# Fitting a minibinder to a glutathione S-transferase

The surface covered here belongs to a glutathione S-transferase 1-like protein from Liolophura japonica. It spans a loop near the start of the chain, several helices and the chain's tail, mixing aromatic, aliphatic and charged side chains. A 70-residue minibinder meets it mainly through its own second and third helices. All structures and outcomes here come from prediction, and no affinity has been measured.

The target sequence: MPAKYRLTYFNSRGRGEVIRLIFKVADEEFEDRRMTAEDWSSIKSETPFGQVPMLEVDGKVLAQSNTICRYLAREFGLAGKDVFEQARVDMFVDLVEDLLRPMVQILYEKDEIRKEEIKEKYAKETAPTILSQFEKHLAKNPSGFLVGDSLTWADLHFMNWLEKNWVGGKLPVETWNRFPKIKEHNKMVASLPRVKEWLETRPKTEL

The starting binder: SNITAEQLIGRTERFFAGEEDQTMEAVHEMIGDAQIIIKGDPNLTDDNRAILEEHLKMLQPRFKEMLSYF

In silico complex, binder last:
Amino acid sequence: MPAKYRLTYFNSRGRGEVIRLIFKVADEEFEDRRMTAEDWSSIKSETPFGQVPMLEVDGKVLAQSNTICRYLAREFGLAGKDVFEQARVDMFVDLVEDLLRPMVQILYEKDEIRKEEIKEKYAKETAPTILSQFEKHLAKNPSGFLVGDSLTWADLHFMNWLEKNWVGGKLPVETWNRFPKIKEHNKMVASLPRVKEWLETRPKTEL
Amino acid sequence: SNITAEQLIGRTERFFAGEEDQTMEAVHEMIGDAQIIIKGDPNLTDDNRAILEEHLKMLQPRFKEMLSYF
Repeated sequence: MPAKYRLTYFNSRGRGEVIRLIFKVADEEFEDRRMTAEDWSSIKSETPFGQVPMLEVDGKVLAQSNTICRYLAREFGLAGKDVFEQARVDMFVDLVEDLLRPMVQILYEKDEIRKEEIKEKYAKETAPTILSQFEKHLAKNPSGFLVGDSLTWADLHFMNWLEKNWVGGKLPVETWNRFPKIKEHNKMVASLPRVKEWLETRPKTEL
Repeated sequence: SNITAEQLIGRTERFFAGEEDQTMEAVHEMIGDAQIIIKGDPNLTDDNRAILEEHLKMLQPRFKEMLSYF
């Protein structure tokens, strides 16, 4: 029988990985379709917006990575326990997006001198400023999660960002030493049994 | 997927000039089309092969950079 869920994304972690983590934490089966460059020409017309990730749910199609995450998180109990908790989950997801948005601006900067200036400001000012807000809110929540007393997809989205940028080396180690609650949160989320299992068994891609 | 070598070369040059779709999907598509043409086009000239190979050398690192930010 075909799987109820099929995710289509690049053979990389990125925005597809948060979706994969949601499936794995929920212990839900899905087809993880990792496309090659040669595949794209035949897949593009199946996508709602000419973009990936794309999720098929019993043949129905959903696009936009955070929309897919939110849909699945609501289905699997990872979106917050009530309407206000769901809003707080969205609040922290938006804060992760605030970390990502300037990186996209760096990517599209054509002037190499200006690009390096923006990268330096990002590492020294922008990212630490936003990270200090994560640190403050984590310090106030004795559960160690971003919202309430249980895991939500905000924690997974943040862990995915941290893995790319902390482990991947885009921020200096001395920056990370300023944020012990973020370090504790990252370690705690990565140690959750189904998260840990996926991190150990997932395809080992460069990115 | 039925793009000619000349059409792909033109698209890729316009991309580097900032005139085409700048998304990861577009870069991925240009890489895939170049690989298909290099592998399978019996009429591919030596000049166009060289240009497509140079384009891949530029596109593949760009795609990798995009993945590192997304």

Each round mutates the parent, meaning the best binder so far, and is judged against it.

## Across both binder helices

What happens when Gln22 to Met, Phe63 to Ser, Lys64 to Asn and Glu65 to Lys arrive together? Gln22 makes a backbone hydrogen bond to the target's Tyr108, and Phe63 rests on its Phe10. Lys64 and Glu65 form salt bridges with the target's Glu206 and Lys115, respectively.

The set is predicted to diminish binding sharply, and no reliable pose emerges. Removing an aromatic ring and two charge pairs may be too much, though no single mutation can be blamed.

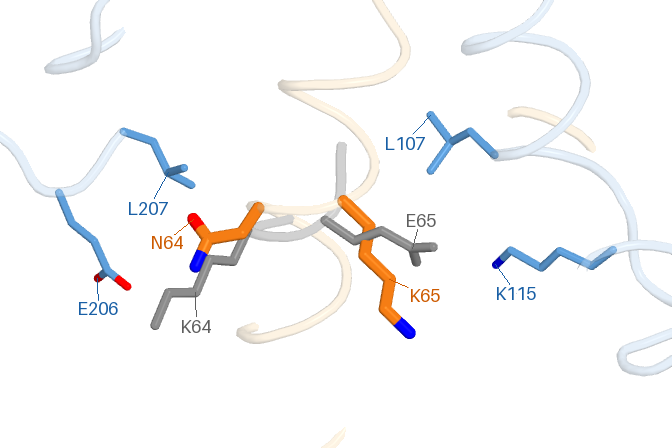
Glu65 to Lys and Lys64 to Asn, overlaid on the parent's pose near target Leu107, Lys115, Glu206 and Leu207, with old side chains gray, new ones orange and the target blue. Here and below, any dashes link polar atoms that lie close in one sampled model; only those that persist from model to model count as bonds in the text.

How does the binder take Gly32 to His with Gln35 to Tyr? Both original residues only graze the target's Ala37 and Glu38.

The variant is less likely to bind, by the model. His32 lies against both target residues and hydrogen-bonds to the Glu38 backbone, while Tyr35 finds no lasting partner. The binder's Ile31 and Ile36 lose their contacts, so the added bulk may push these neighbours away.

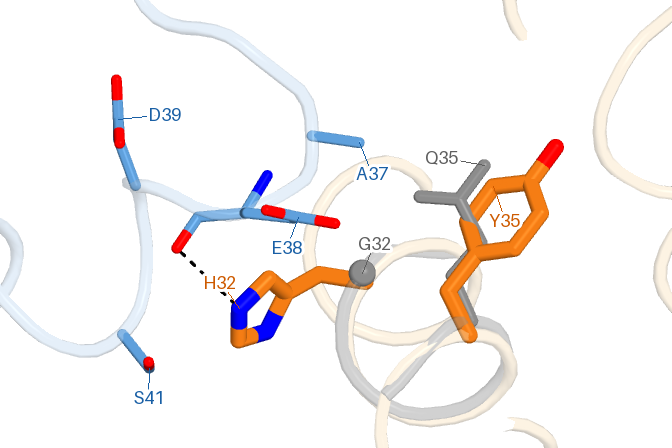
Gly32 to His and Gln35 to Tyr beside target Ala37 and Glu38.

What does Leu67 to Asn do? The leucine nestles against the target's Phe10, Ser12 and Leu207, with a backbone hydrogen bond to Lys164.

It is predicted to diminish binding. Asn67 keeps the Leu207 and Lys164 contacts and hydrogen-bonds to Ser12, but leaves Phe10. A polar bond seems poor payment for hydrophobic contact with that ring.

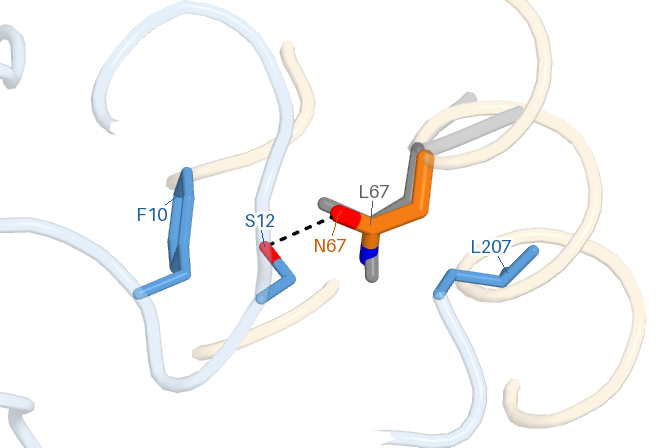
Leu67 to Asn among target Phe10, Ser12 and Leu207.

And Leu67 to Ile, paired with Met24 to Glu? Like Leu67, Met24 leans on the target's Phe10.

By the model, this pair is less likely to bind. Glu24 stays on Phe10 and gains a salt bridge to the target's Arg15, while Ile67 holds Phe10 and Leu207 but loses Ser12 and Lys164. The binder's His28 and Ile31 also release target Ala37. Leucine's shape may matter, but the two effects cannot be separated.

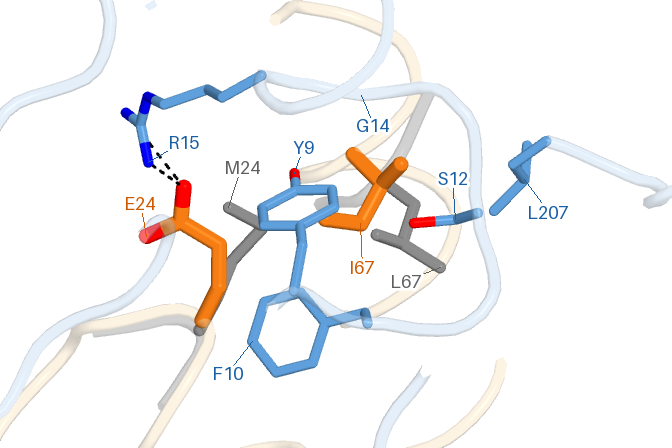
Leu67 to Ile and Met24 to Glu around target Phe10, Ser12, Arg15 and Leu207.

## Helix 2 and the target stretch from Met35 to Lys44

What follows from His28 to Asp? The histidine touches the target's Phe10, Met35, Thr36 and Ala37, and hydrogen-bonds to the Ala37 backbone.

Predicted binding falls steeply, and the model cannot place the binder with confidence. A short, charged side chain probably covers this largely nonpolar patch badly and is costly to strip of water.

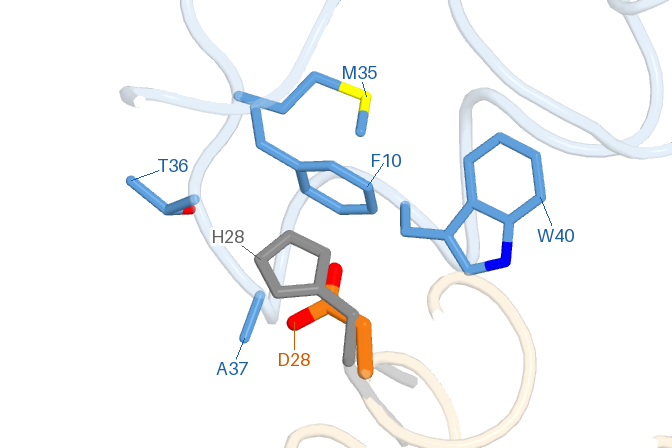
His28 to Asp beside target Phe10, Met35, Thr36, Ala37 and Trp40.

How does Gln35 to Arg fare? The glutamine makes only glancing contact with the target's Ala37 and Glu38.

This mutation is predicted to boost binding, and the variant becomes the parent. Arg35 lies along Glu38 and forms a salt bridge with it, replacing the one from the binder's Lys39. Arginine likely helps by supplying packing and opposite charge in one side chain.

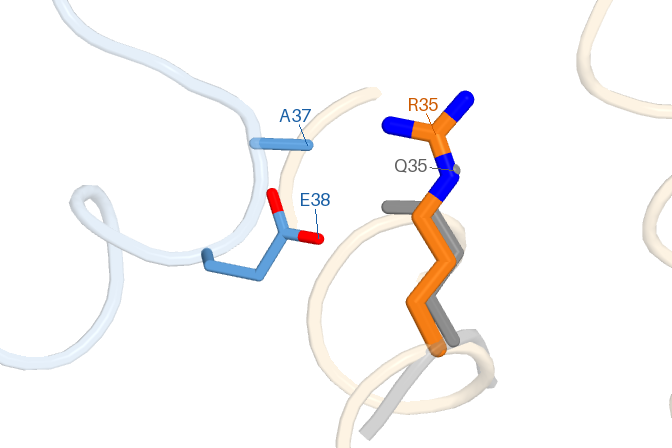
Gln35 to Arg next to target Ala37 and Glu38.

What about Gly32 to Ser alone? The glycine just brushes the target's Ala37 and Glu38.

The result is far less likely to bind, by the model. Ser32 contacts Ala37 and hydrogen-bonds to its backbone, but the binder's His28 loses its own bond there, along with its contacts to target Met35 and Thr36. Since histidine at position 32 also came with displaced neighbours, this spot appears to leave little room for a side chain.

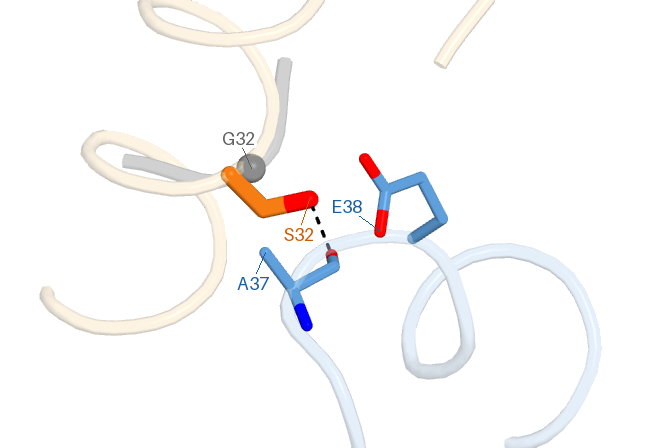
Gly32 to Ser facing target Ala37 and Glu38.

Where does Ile31 to Asn lead? The isoleucine has a single partner, the target's Ala37.

The change is predicted to diminish binding greatly, leaving no dependable pose. One small contact hardly explains so much; the isoleucine may also support the binder's own fold.

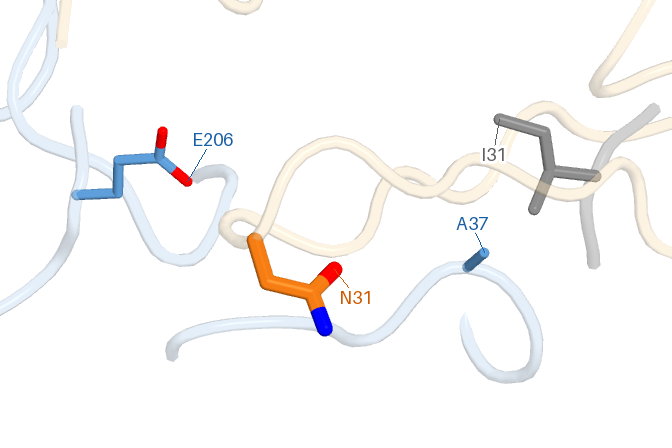
Ile31 to Asn, overlaid on the parent's pose, with target Ala37 and Glu206.

What is the effect of Glu29 to Lys? The glutamate rests on the target's Trp40 and forms a salt bridge with its Lys44.

The model finds this binder much less likely to bind. Lys29 still touches Trp40, but the bridge is gone. Placing a positive charge near Lys44 plausibly turns attraction into repulsion.

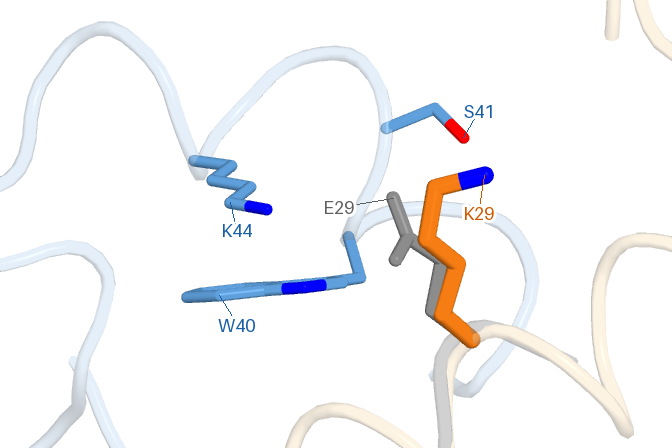
Glu29 to Lys near target Trp40, Ser41 and Lys44.

How do His28 to Phe and Asn48 to Asp play out? His28 spans the target's Phe10, Met35, Thr36 and Ala37, while Asn48 has no consistent target contact.

Together they are predicted to boost binding greatly, and both pass into the new parent. Phe28 gives up the hydrogen bond to Ala37 but keeps all four partners and adds target Trp40. The binder's Glu25 and Ser68 gain hydrogen bonds to Trp40 and target Lys170, respectively. Asp48 stays off the interface, so a nonpolar ring fitting an aromatic patch is the likelier explanation, although neither mutation is tested alone.

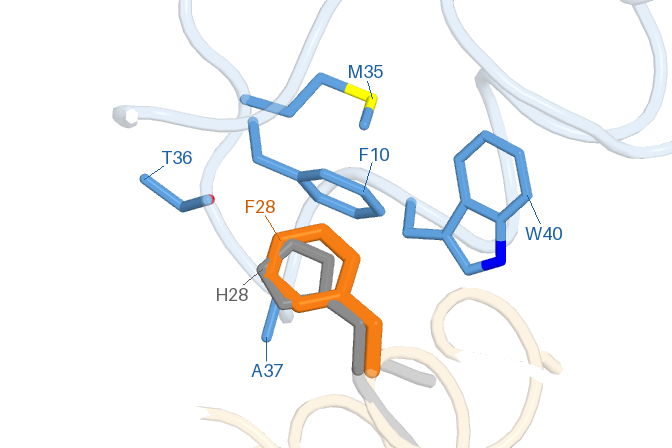
His28 to Phe among target Phe10, Met35, Thr36, Ala37 and Trp40.

## Around the target's Phe10 and Trp40

What does Met24 to Gln bring? The methionine's only partner is the target's Phe10.

Predicted binding is essentially unchanged, and the parent stays. Gln24 touches Phe10 too, as glutamate did earlier, suggesting that this contact needs reach more than it needs methionine itself.

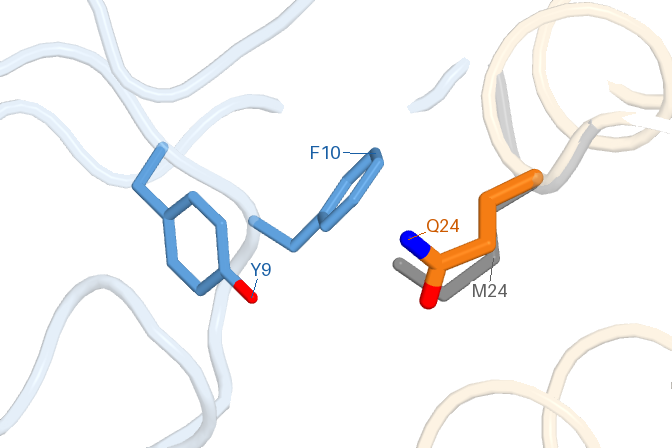
Met24 to Gln beside target Tyr9 and Phe10.

What comes of Phe28 to Met, Arg35 to Glu, Lys39 to Phe and Ser68 to Ala? Phe28 fills the patch between the target's Phe10 and Trp40, and Arg35 pairs with its Glu38. Lys39 has no stable partner, while Ser68 touches target Leu207 and hydrogen-bonds to Lys170.

The combination is predicted to diminish binding severely. Met28 keeps the same partners, Phe39 finds none, and Ala68 leaves Leu207 but makes backbone hydrogen bonds to target Lys164 and Lys170. Glu35 loses the salt bridge and may be repelled by Glu38. That is a plausible cause, but four simultaneous mutations leave it uncertain.

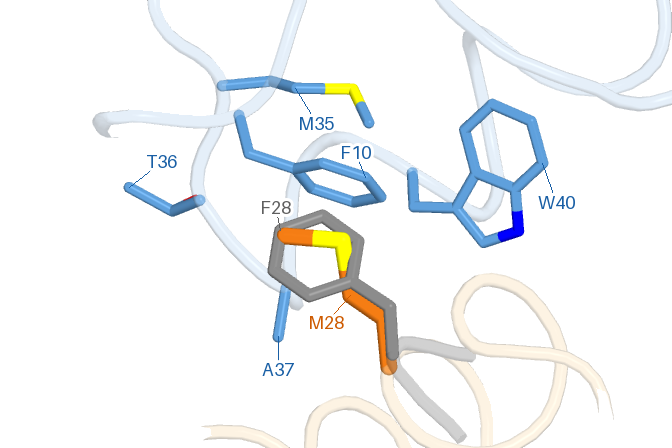
Phe28 to Met against target Phe10, Met35, Thr36, Ala37 and Trp40.

How does Glu29 to Tyr compare with the parent? The glutamate still contacts the target's Trp40 and pairs with its Lys44.

The tyrosine variant is less likely to bind, by the model. Tyr29 spreads over target Trp40, Ser41 and Lys44 without a salt bridge. Broader packing apparently cannot replace the negative charge, though a neutral residue costs less than lysine did.

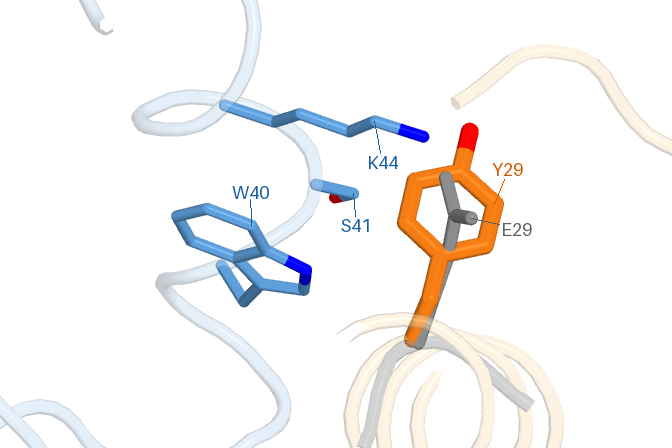
Glu29 to Tyr alongside target Trp40, Ser41 and Lys44.

What happens with Glu25 to Met, Gln60 to Glu, Ser68 to Tyr and Phe70 to Leu? Glu25 touches the target's Phe10, Trp40 and Gln51, with hydrogen bonds to Trp40 and Val52, while Gln60 has no regular partner. Ser68 meets target Lys170 and Leu207. Phe70 sits on target Val104 and Leu107, with a backbone hydrogen bond to Lys164.

This set is predicted to boost binding and becomes the parent. Met25 trades the hydrogen bonds for packing that extends to Val52. Tyr68 lies against Lys170 and Leu207 and makes a backbone hydrogen bond to Lys164. Leu70 keeps Val104 and Leu107, and Glu60 remains out of contact. The binder's Arg62 also no longer sits near the like-charged target Lys115. Better nonpolar coverage may explain the gain, but no one mutation can claim it.

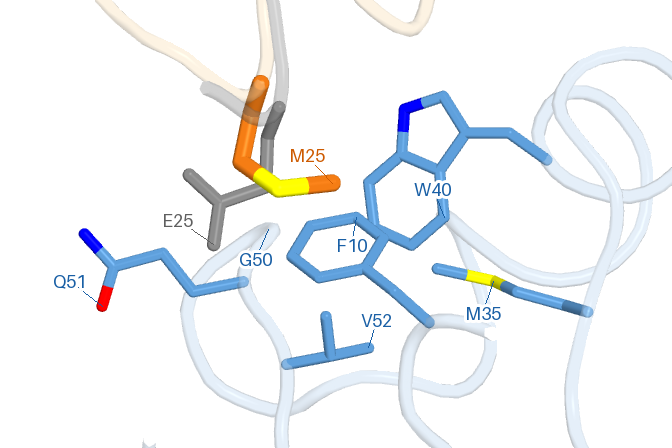
Glu25 to Met surrounded by target Phe10, Trp40, Gln51 and Val52.

What do Glu29 to Asn and Ile31 to Leu do together? Glu29 holds the target's Trp40 and Lys44, and Ile31 touches its Ala37.

By the model, the pair is far less likely to bind. The binder shifts: Asn29 now meets target Phe10 and Ser12, Leu31 has no lasting contact, and Met25 leaves target Trp40. Losing the Lys44 bridge may help dislodge the helix, though the leucine could contribute too.

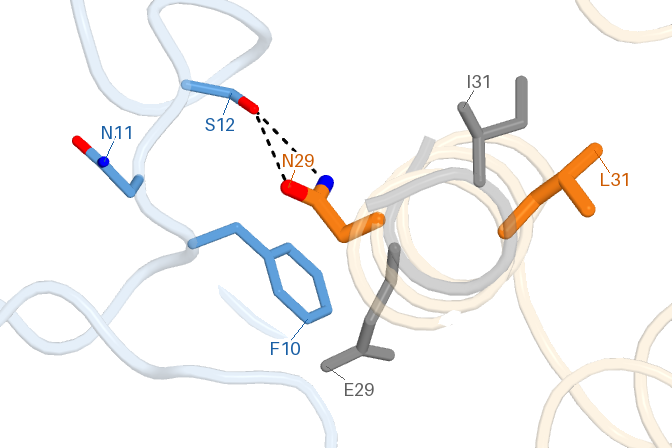
Glu29 to Asn and Ile31 to Leu near target Phe10, Asn11 and Ser12, with the parent overlaid on the new pose.

## The whole interface

The best design carries Glu25 to Met, His28 to Phe, Gln35 to Arg, Asn48 to Asp, Gln60 to Glu, Ser68 to Tyr and Phe70 to Leu. It is far more likely to bind than the starting binder, by the model, and its interface is predicted with confidence.

Its sequence: SNITAEQLIGRTERFFAGEEDQTMMAVFEMIGDARIIIKGDPNLTDDDRAILEEHLKMLEPRFKEMLYYL

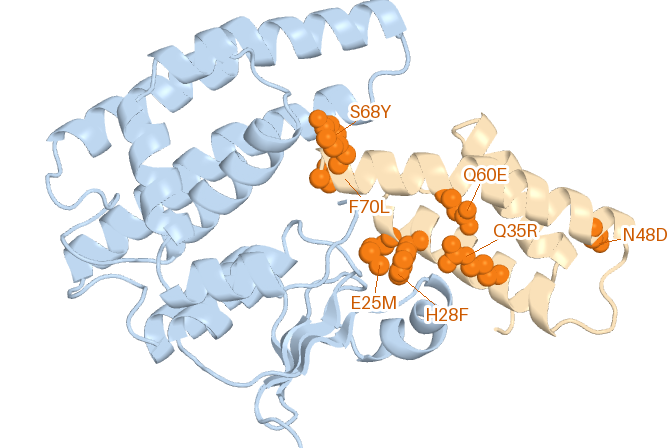
The final complex, with the target pale blue, the binder pale orange and side chains that differ from the start as orange spheres.

The predictions favor nonpolar cover around the target's Phe10 and Trp40, provided by the binder's Phe28 and Met25, though both arrive alongside other mutations. They also favor leucine at binder position 67, between target Phe10 and Leu207, and Ile31 against target Ala37. Binder Met66, Tyr69 and Leu70 cover the region around target Leu107, but are not tested individually. Position 24 tolerates polar glutamine.

Beside this core, the model prefers complementary charges: binder Glu29 for target Lys44, and binder Arg35 for target Glu38. The bridges from binder Lys64 and Glu65 to target Glu206 and Lys115 persist, although their separate worth is unknown. The predictions argue against removing or reversing these charges, putting short polar residues at binder positions 28, 31 or 67, and giving binder Gly32 a side chain.